Scientist: The target is a YopX family protein from an unclassified Psychrobacillus: MKYKFRAWDTALNLWIAWEEMIRGDLSYYFSNDRYVMSGFTGIKDCRGVDIYEHDLIFHYHSNIDLRLSGIVEFKVDWSGFYFAGNRRLNTNTRYEVLGDQFLNPELIQKEKIT

The starting nanobody, numbered sequentially along its chain, is: QVQLQESGGGLVQAGGSLRLSCAASGSTDSVLNQGWYRQAPGKLRELVAAITSLGSTGYADSVKGRFTISRDNAKNTVYLQMNSLKAEDTAVYYCNAEVLRGSRADEYWGQGTQVTVSS

Here is the predicted structure of the unmutated complex.
């Protein structure tokens, strides 16, 4: 199953898993401003962790010593998932999920963009 | 439909610990989450901690690192372990459950248990 979401619950300060949401009525979650919906990108990081919107991810090009990190966002104008500005996520690149912008706001301050 | 009973409140010295329990009974299969709220006199009721059916947890910033929410599914009981208690933790603590009914969530509340932290 390639399409799934998780929801950040702004009232409870926690993530609600896809498996929890589909036990009930999905319209409750999608129609309610309490929840920030985060889509699965279809891509896993180097440890097999699913990469979602609002994740903080990292990529290192060892050959040129380039470190990239950023929050995953869906860009409507380019119909895709991006991080570190204009860098499109793809299946041929090794990523590492460091956390997410809701549980790990302190990590956002350490982001480096090159 | 869901009944919640808190226990474990009381008087405790600052720096001490206390464990609250919330036993749930009734139609618990459609519970989305359970949690703890607190209300001090003259203040609004505020979230303390919450736990989902699959075990995801959330905390208010004021209690992170000091309080831990957990659940024993065999006993249908949610716990709040409160460590390093401070005078500002003094409040009535309420157990809560949210239950999905179609496109709405219904809330259920316990009667509350008093926690008093002496300085």
């Amino acid at each position: 199953m390639k399409y799934k979401f998780r929801a950040w619950d702004t009232a409870l300060n926690l993530w609600i898993a896809w498996e929890e949401m589909i036990r009930g009525d999905l319209s409750y979650y999608f129609s309610n401003d309490r929840y920030v919906m985060s889509g699965f990108t279809g891509i896993k990081d180097c440890r097999g962790v699913d990469i979602y919107e609002h994740d903080l991810i990292f990529h290192y090009h060892s050959n040129i010593d380039l470190r990239l990190s950023g929050i995953v966002e869906f860009k409507v104008d380019w119909s895709g998932f991006y991080f570190a500005g204009n860098r499109r996520l793809n299946t041929n690149t090794r990523y590492e999920v460091l956390g997410d912008q809701f549980l790990n706001p302190e990590l956002i301050q350490k982001e480096k963009i090159t | 439909q869901v009944q919640l009973q808190e226990s474990g409140g009381g008087l405790v010295q600052a720096g001490g610990s206390l464990r609250l329990s919330c036993a749930a009974s009734g139609s618990t299969d459609s519970v989305l989450n359970q949690g703890w709220y607190r209300q001090a006199p003259g203040k609004l009721r505020e979230l303390v901690a919450a736990i989902t059916s699959l075990g995801s947890t959330g905390y208010a910033d004021s209690v992170k690192g000091r309080f831990t929410i957990s659940r024993d599914n065999a006993k249908n009981t949610v716990y709040l372990q409160m460590n390093s208690l401070k005078a500002e933790d003094t409040a009535v603590y309420y157990c809560n459950a949210e239950v999905l009914r179609g496109s709405r969530a219904d809330e259920y509340w316990g009667q509350g248990t008093q926690v008093t932290v002496s300085s």

Colleague: All the structures and binding effects here come from computation rather than measurement.

Scientist: Would the binder substitutions Asn33 to Ile and Leu54 to Gly be a gain or a loss?

Colleague: A predicted loss. Asn33 rests against target Leu12, while Leu54 in CDR2 packs on target Glu20 and hydrogen-bonds to it through the backbone. The variant has no reliable pose, but glycine may remove packing and loosen the loop.

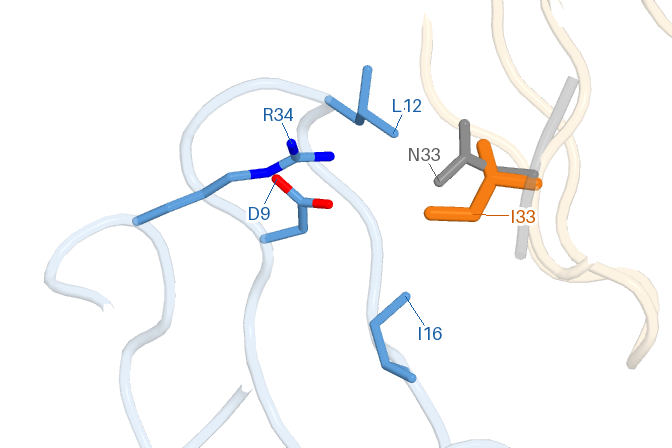
Asn33 to Ile near target Leu12 and Ile16, with the old side chain gray, the new one orange and target residues blue. Only one of the repeated predictions is pictured each time, with dashes for its possible hydrogen bonds; a bond that most other predictions lack is treated as absent in the text.

Scientist: If the running best acquires Ser53 to Asn and Leu100 to Phe, which way does binding move?

Colleague: Downward, most likely. Ser53 hydrogen-bonds to target Glu20 and Arg23, whereas Asn53 finds no steady partner. The binder docks differently, and CDR3 position 100 leaves target Gly24 and Tyr28 for Arg88.

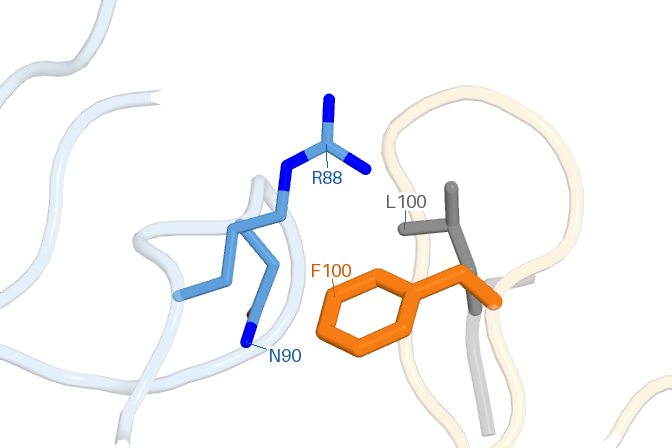
Leu100 to Phe near target Arg88 and Asn90, with the old binder laid onto the new pose.

Scientist: Should Thr57 to Ser, Glu98 to Lys and Arg104 to Gln go into affinity maturation?

Colleague: They are optional; predicted binding hardly changes. Positions 57 and 104 are marginal contacts. Lys98 replaces a salt bridge to target Arg34 with a like-charge pairing, so that bridge may matter little here, or new packing of binder Thr52 on target Glu20 may compensate.

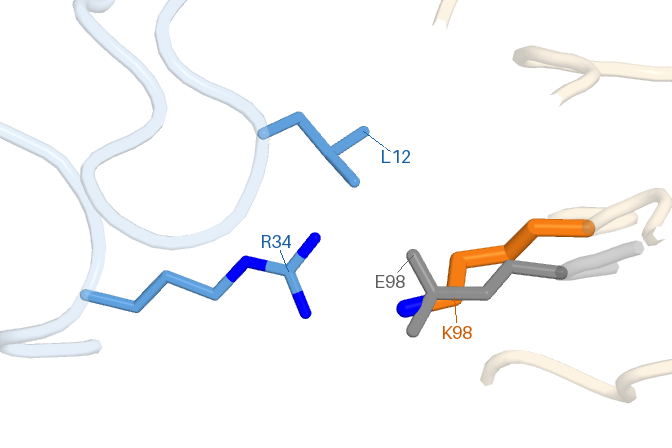
Glu98 to Lys near target Leu12 and Arg34.

Scientist: Do Gly58 to Asn and Leu100 to Tyr favour or disfavour binding?

Colleague: They are predicted to disfavour it. Asn58 adds hydrogen bonds to the backbone of target Leu12 and Asn13, and Tyr100 bonds to target Tyr29. However, position 100 gives up target Tyr28, and binder Ser56 loses its bond to the backbone of target Trp15. The contacts don't identify a culprit.

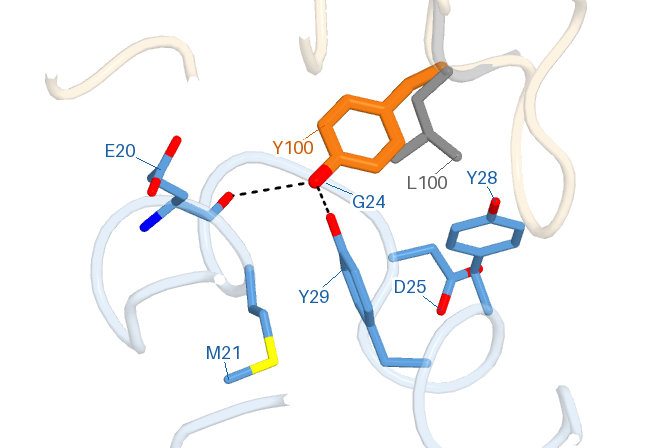
Leu100 to Tyr near target Gly24, Tyr28 and Tyr29.

Scientist: Is pairing Ser53 to Asn with Ser56 to Gly deleterious?

Colleague: Yes, severely so in the prediction, and no dependable pose emerges. Between them these CDR2 serines bond to target Glu20, Arg23 and Trp15. Asparagine may fit poorly, and glycine has no hydroxyl to offer.

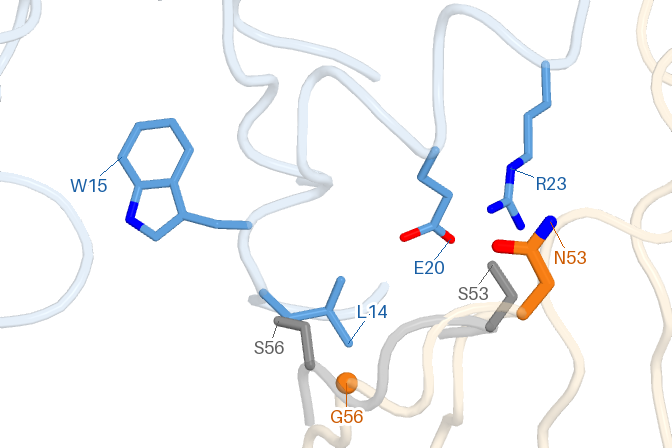
Ser53 to Asn and Ser56 to Gly near target Trp15, Glu20 and Arg23.

Scientist: Would Leu54 to Ser with Arg104 to Tyr be a gain or a loss?

Colleague: A large predicted loss, with the pose uncertain. Arg104 only grazes target Tyr28, so I suspect shortening Leu54, which lies against target Glu20, although the tyrosine could contribute.

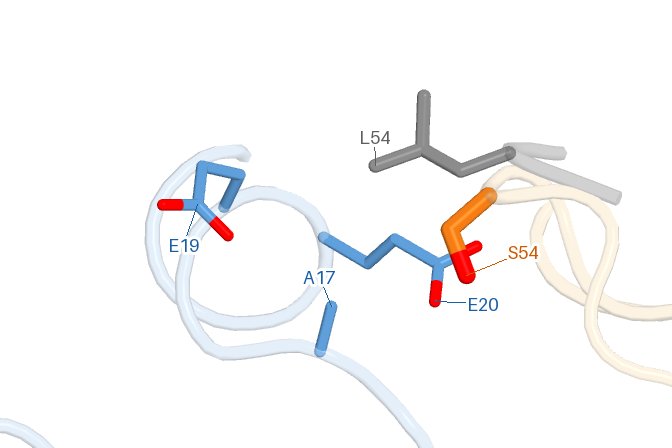
Leu54 to Ser near target Glu19 and Glu20, with the variant laid onto the earlier design's pose.

Scientist: Which way does binding move with Asn33 to Ser and Ser56 to Thr?

Colleague: Upward, most likely, and this becomes the running best. Both contacts actually lighten: Ser33 just brushes target Leu12, and Thr56 lacks the bond to target Trp15. Meanwhile binder Leu32 gains packing on target Tyr28, and Leu54 on target Glu19, so the benefit may come from how the neighbours settle.

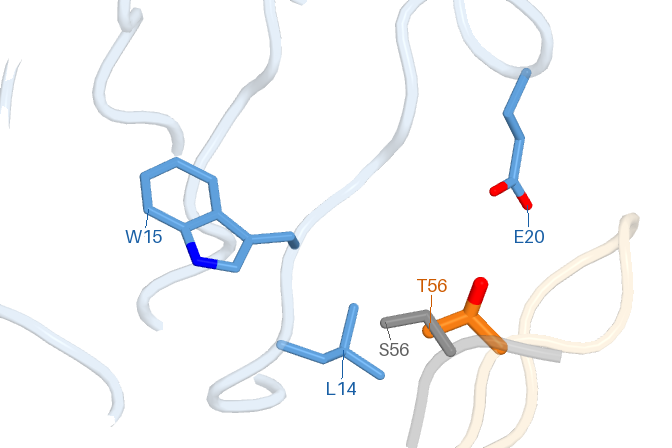
Ser56 to Thr near target Leu14, Trp15 and Glu20.

Scientist: Should Gly102 to Ser, Arg104 to Lys and Ala105 to Leu go into maturation?

Colleague: No; they seem to undermine predicted binding. Positions 102 and 104 lose their faint contacts. Leu105 sits on target Tyr28 as alanine does, but binder Leu32 loses that ring, and Leu100 loses target Asp25. The larger side chain may crowd its neighbours.

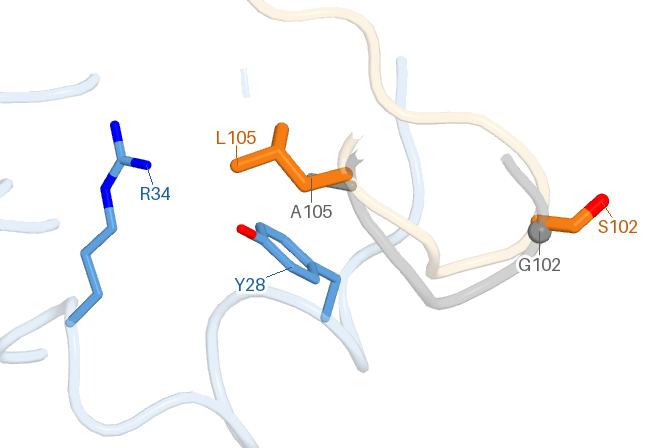
Ala105 to Leu and Gly102 to Ser near target Tyr28 and Arg34.

Scientist: Do binder Thr28 to Leu and Glu98 to Arg favour or disfavour binding?

Colleague: They favour it in the model, and both carry forward. Binder position 28 makes no steady contact either way. Arg98 trades the salt bridge with target Arg34 for a hydrogen bond to target Tyr28, which perhaps outweighs having two positive charges close together.

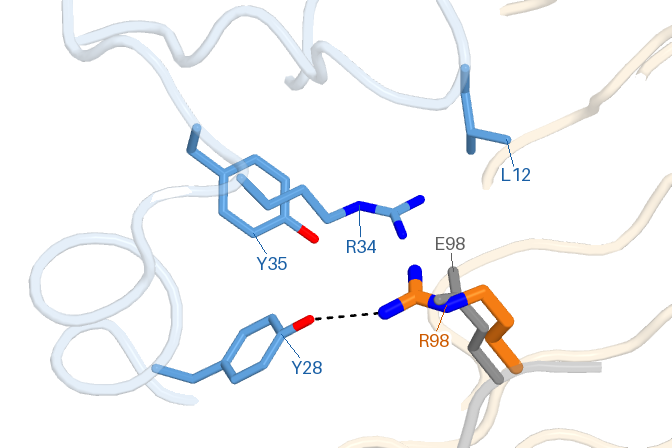
Glu98 to Arg near target Tyr28, Arg34 and Tyr35.

Scientist: Are Leu32 to Lys, Gln34 to Met and Arg104 to Ser in the binder deleterious?

Colleague: Yes, they are predicted to be. In CDR1, Leu32's packing on target Tyr28 gives way to glancing lysine contacts with target Glu20, Arg23 and Gly24. The other two positions hardly engage, so the lost packing is a plausible cause.

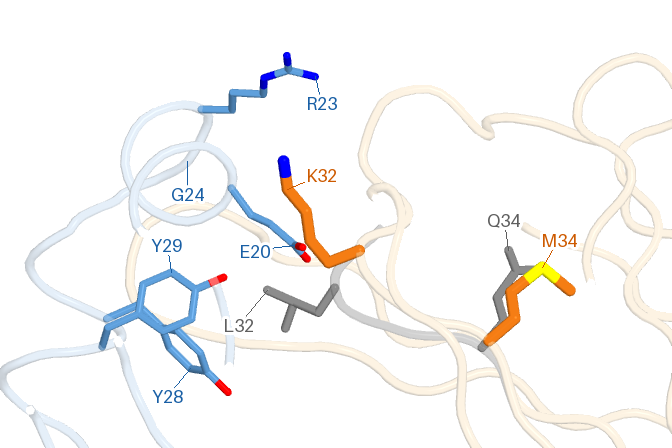
Leu32 to Lys and Gln34 to Met near target Glu20, Arg23, Gly24 and Tyr28.

Scientist: Would Leu32 to Pro, Ala50 to Gly and Arg98 to Lys be a gain or a loss?

Colleague: A large computed loss. Pro32 leaves target Tyr28, and Lys98 loses the hydrogen bond to it while staying near the like-charged target Arg34. Gly50 lacks the methyl group that rests on target Leu12. All three could contribute.

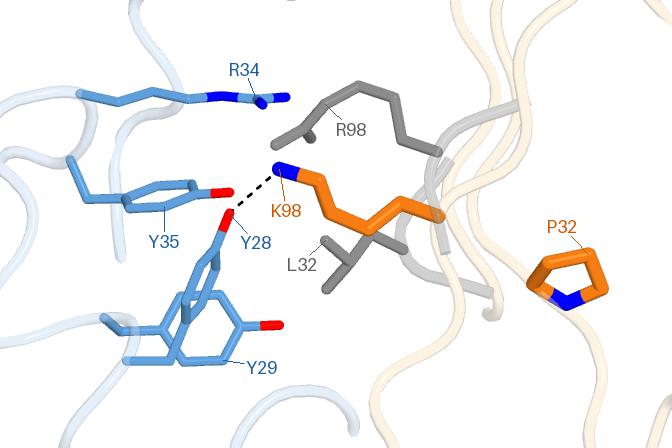
Arg98 to Lys and Leu32 to Pro near target Tyr28 and Arg34.

Scientist: Where does binding go with Leu32 to Val, Leu54 to Phe and Thr57 to Tyr?

Colleague: Sharply downward, most likely, with no trustworthy pose. Valine may be too short to reach target Tyr28. Leu54 now packs on target Glu19, Glu20 and Arg23, and two new rings may be awkward for CDR2.

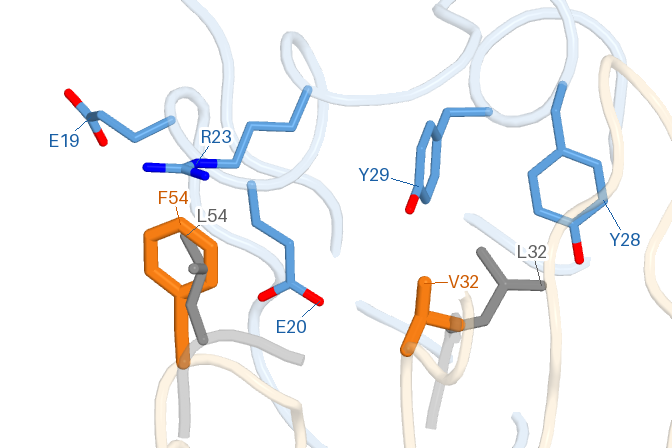
Leu54 to Phe and Leu32 to Val near target Glu19, Glu20, Arg23 and Tyr28.

Scientist: Should Leu32 to Phe and Ser53 to Asp go into maturation?

Colleague: No; they are expected to weaken binding. Phe32 only skims target Tyr28, Tyr29 and Tyr35. Asp53 gains a salt bridge with target Arg23 but loses serine's bonds to target Glu20, whose negative charge may repel it.

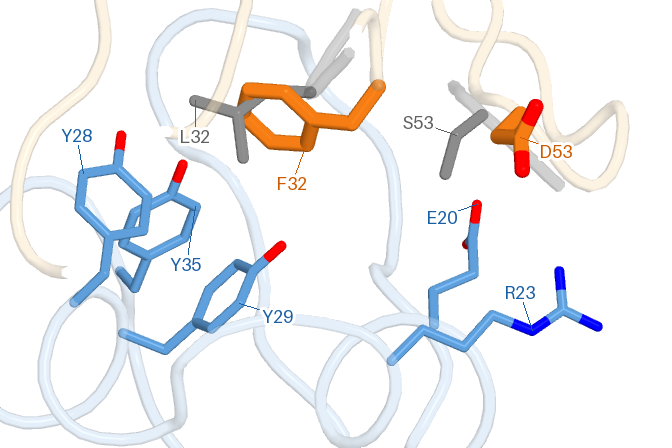
Leu32 to Phe and Ser53 to Asp near target Glu20, Arg23 and Tyr28.

Scientist: Do Thr52 to Gln, Thr56 to Leu and Gly102 to Tyr favour or disfavour binding?

Colleague: They strongly disfavour it in the prediction, and the pose is unresolved. Thr52 both packs on target Leu14 and hydrogen-bonds to target Glu20, a double role that the longer glutamine may not manage. The other substitutions add bulk at light contacts.

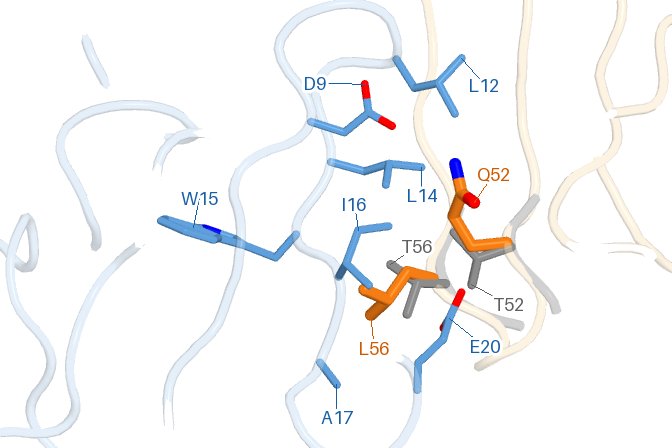
Thr52 to Gln and Thr56 to Leu near target Leu14, Trp15 and Glu20, with the variant laid onto the earlier design's pose.

Scientist: Are binder Asp29 to Ser, Leu54 to Phe and Arg98 to Glu deleterious?

Colleague: Yes, as modelled. Binder position 29 has no steady contact, and Phe54 touches the same residues as leucine. Glu98 regains the salt bridge with target Arg34 but surrenders the bond to target Tyr28. That trade or the ring's fit could be responsible.

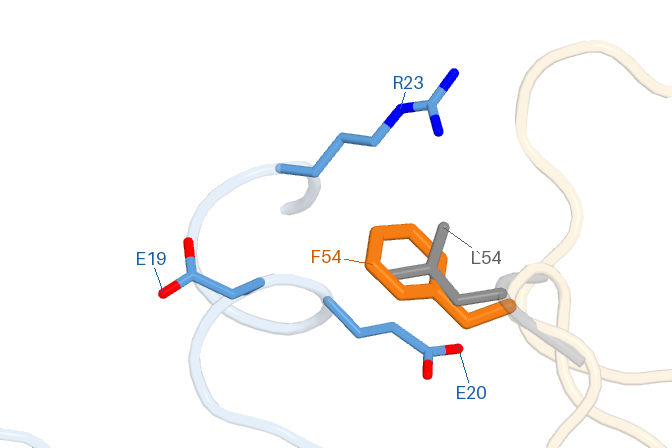
Leu54 to Phe near target Glu19, Glu20 and Arg23.

Scientist: Would Thr57 to Pro and Gly58 to Tyr be a gain or a loss?

Colleague: A large predicted loss, without a credible pose. Both original residues lightly touch target Leu14. Proline could distort this stretch of backbone, and tyrosine may not fit where glycine does.

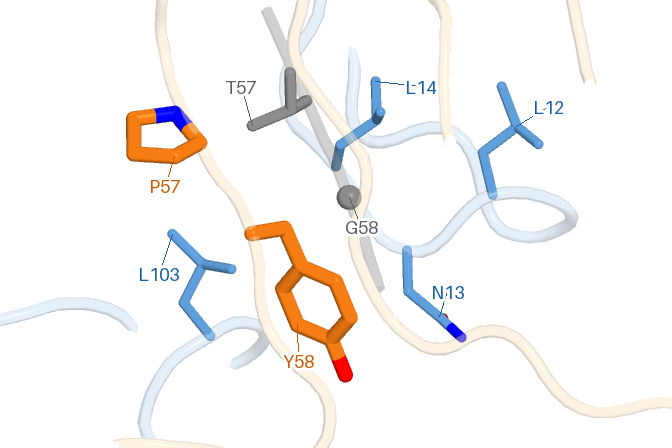
Gly58 to Tyr and Thr57 to Pro near target Leu12, Asn13 and Leu14.

Scientist: Which way does binding move with Leu32 to Lys, Arg98 to Glu and Leu100 to Tyr?

Colleague: Upward, most likely, making this the running best. Lys32 now forms a salt bridge with target Asp9 and lies along target Tyr28, Tyr29 and Tyr35. Glu98 bridges to target Arg34. Tyr100 leaves target Asp25 and Tyr28, packs on Arg23, Gly24 and Tyr29, and hydrogen-bonds to Tyr29 and the Glu20 backbone.

Each of these residues appears in an earlier losing variant, so context seems to matter. Lys32 and Glu98 each sit near a like charge too, but together they may complement the target's Asp9 and Arg34.

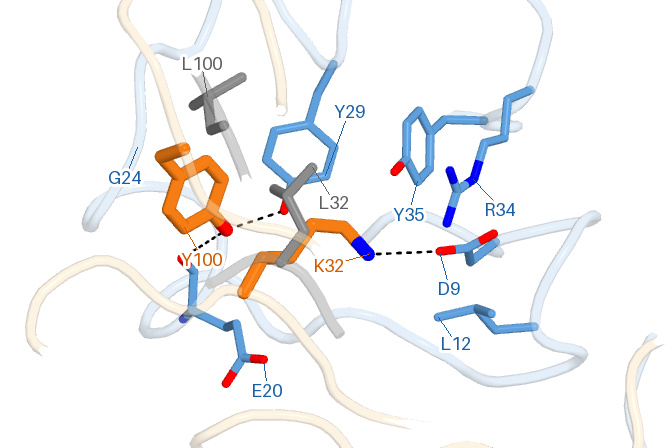
Leu32 to Lys and Leu100 to Tyr near target Asp9, Glu20, Tyr29 and Tyr35.

Scientist: Should Ser53 to Gly and Tyr59 to Ser go into maturation?

Colleague: They are optional; predicted binding is about level, so the running best stands. Gly53 loses the hydroxyl's bonds to target Glu20 and Arg23 but makes a backbone bond to Glu20. Ser59 loses the backbone bond to target Asn13. The lost bonds appear dispensable here.

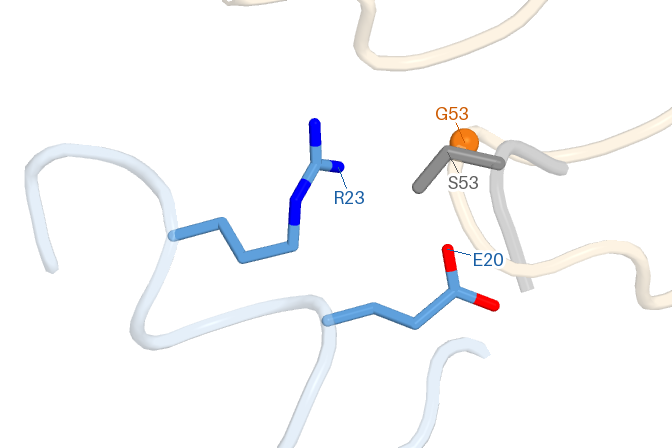
Ser53 to Gly near target Glu20 and Arg23.

Scientist: Which design is best overall?

Colleague: The one carrying Thr28 to Leu, Leu32 to Lys, Asn33 to Ser, Ser56 to Thr and Leu100 to Tyr, with Glu98 restored. It is predicted to bind far better than the start, with moderate confidence in the interface: QVQLQESGGGLVQAGGSLRLSCAASGSLDSVKSQGWYRQAPGKLRELVAAITSLGTTGYADSVKGRFTISRDNAKNTVYLQMNSLKAEDTAVYYCNAEVYRGSRADEYWGQGTQVTVSS

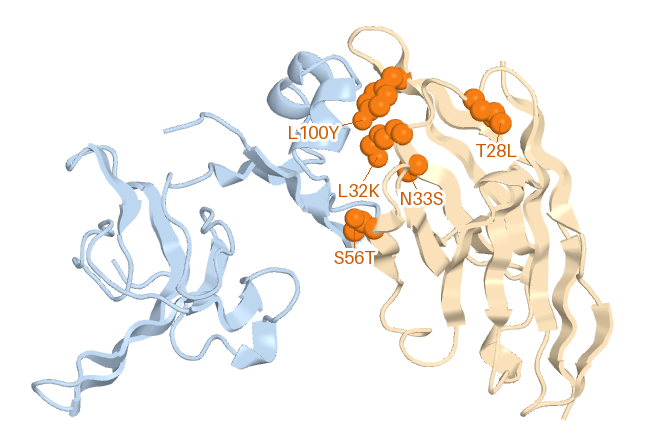
The whole final complex, with the target pale blue, the binder pale orange and side chains that differ from the start as orange spheres.

Scientist: What does this target want from a binder?

Colleague: The predictions favour a compact CDR2 around target Glu20: Thr52 for packing and hydrogen bonding, a small residue at 53, and leucine at 54. Binder Leu47 and Ala50 cover target Leu12. Against the target's tyrosines and its Asp9 and Arg34, they favour Lys32, Glu98 and Tyr100 as a set, with a small Ala105 on target Tyr28.

They argue against Asn or Asp at binder position 53, shrinking or enlarging Leu54, bulk or proline across 56 to 58, and uncovering target Tyr28. Since the substitutions all come in groups, these individual preferences remain inferences.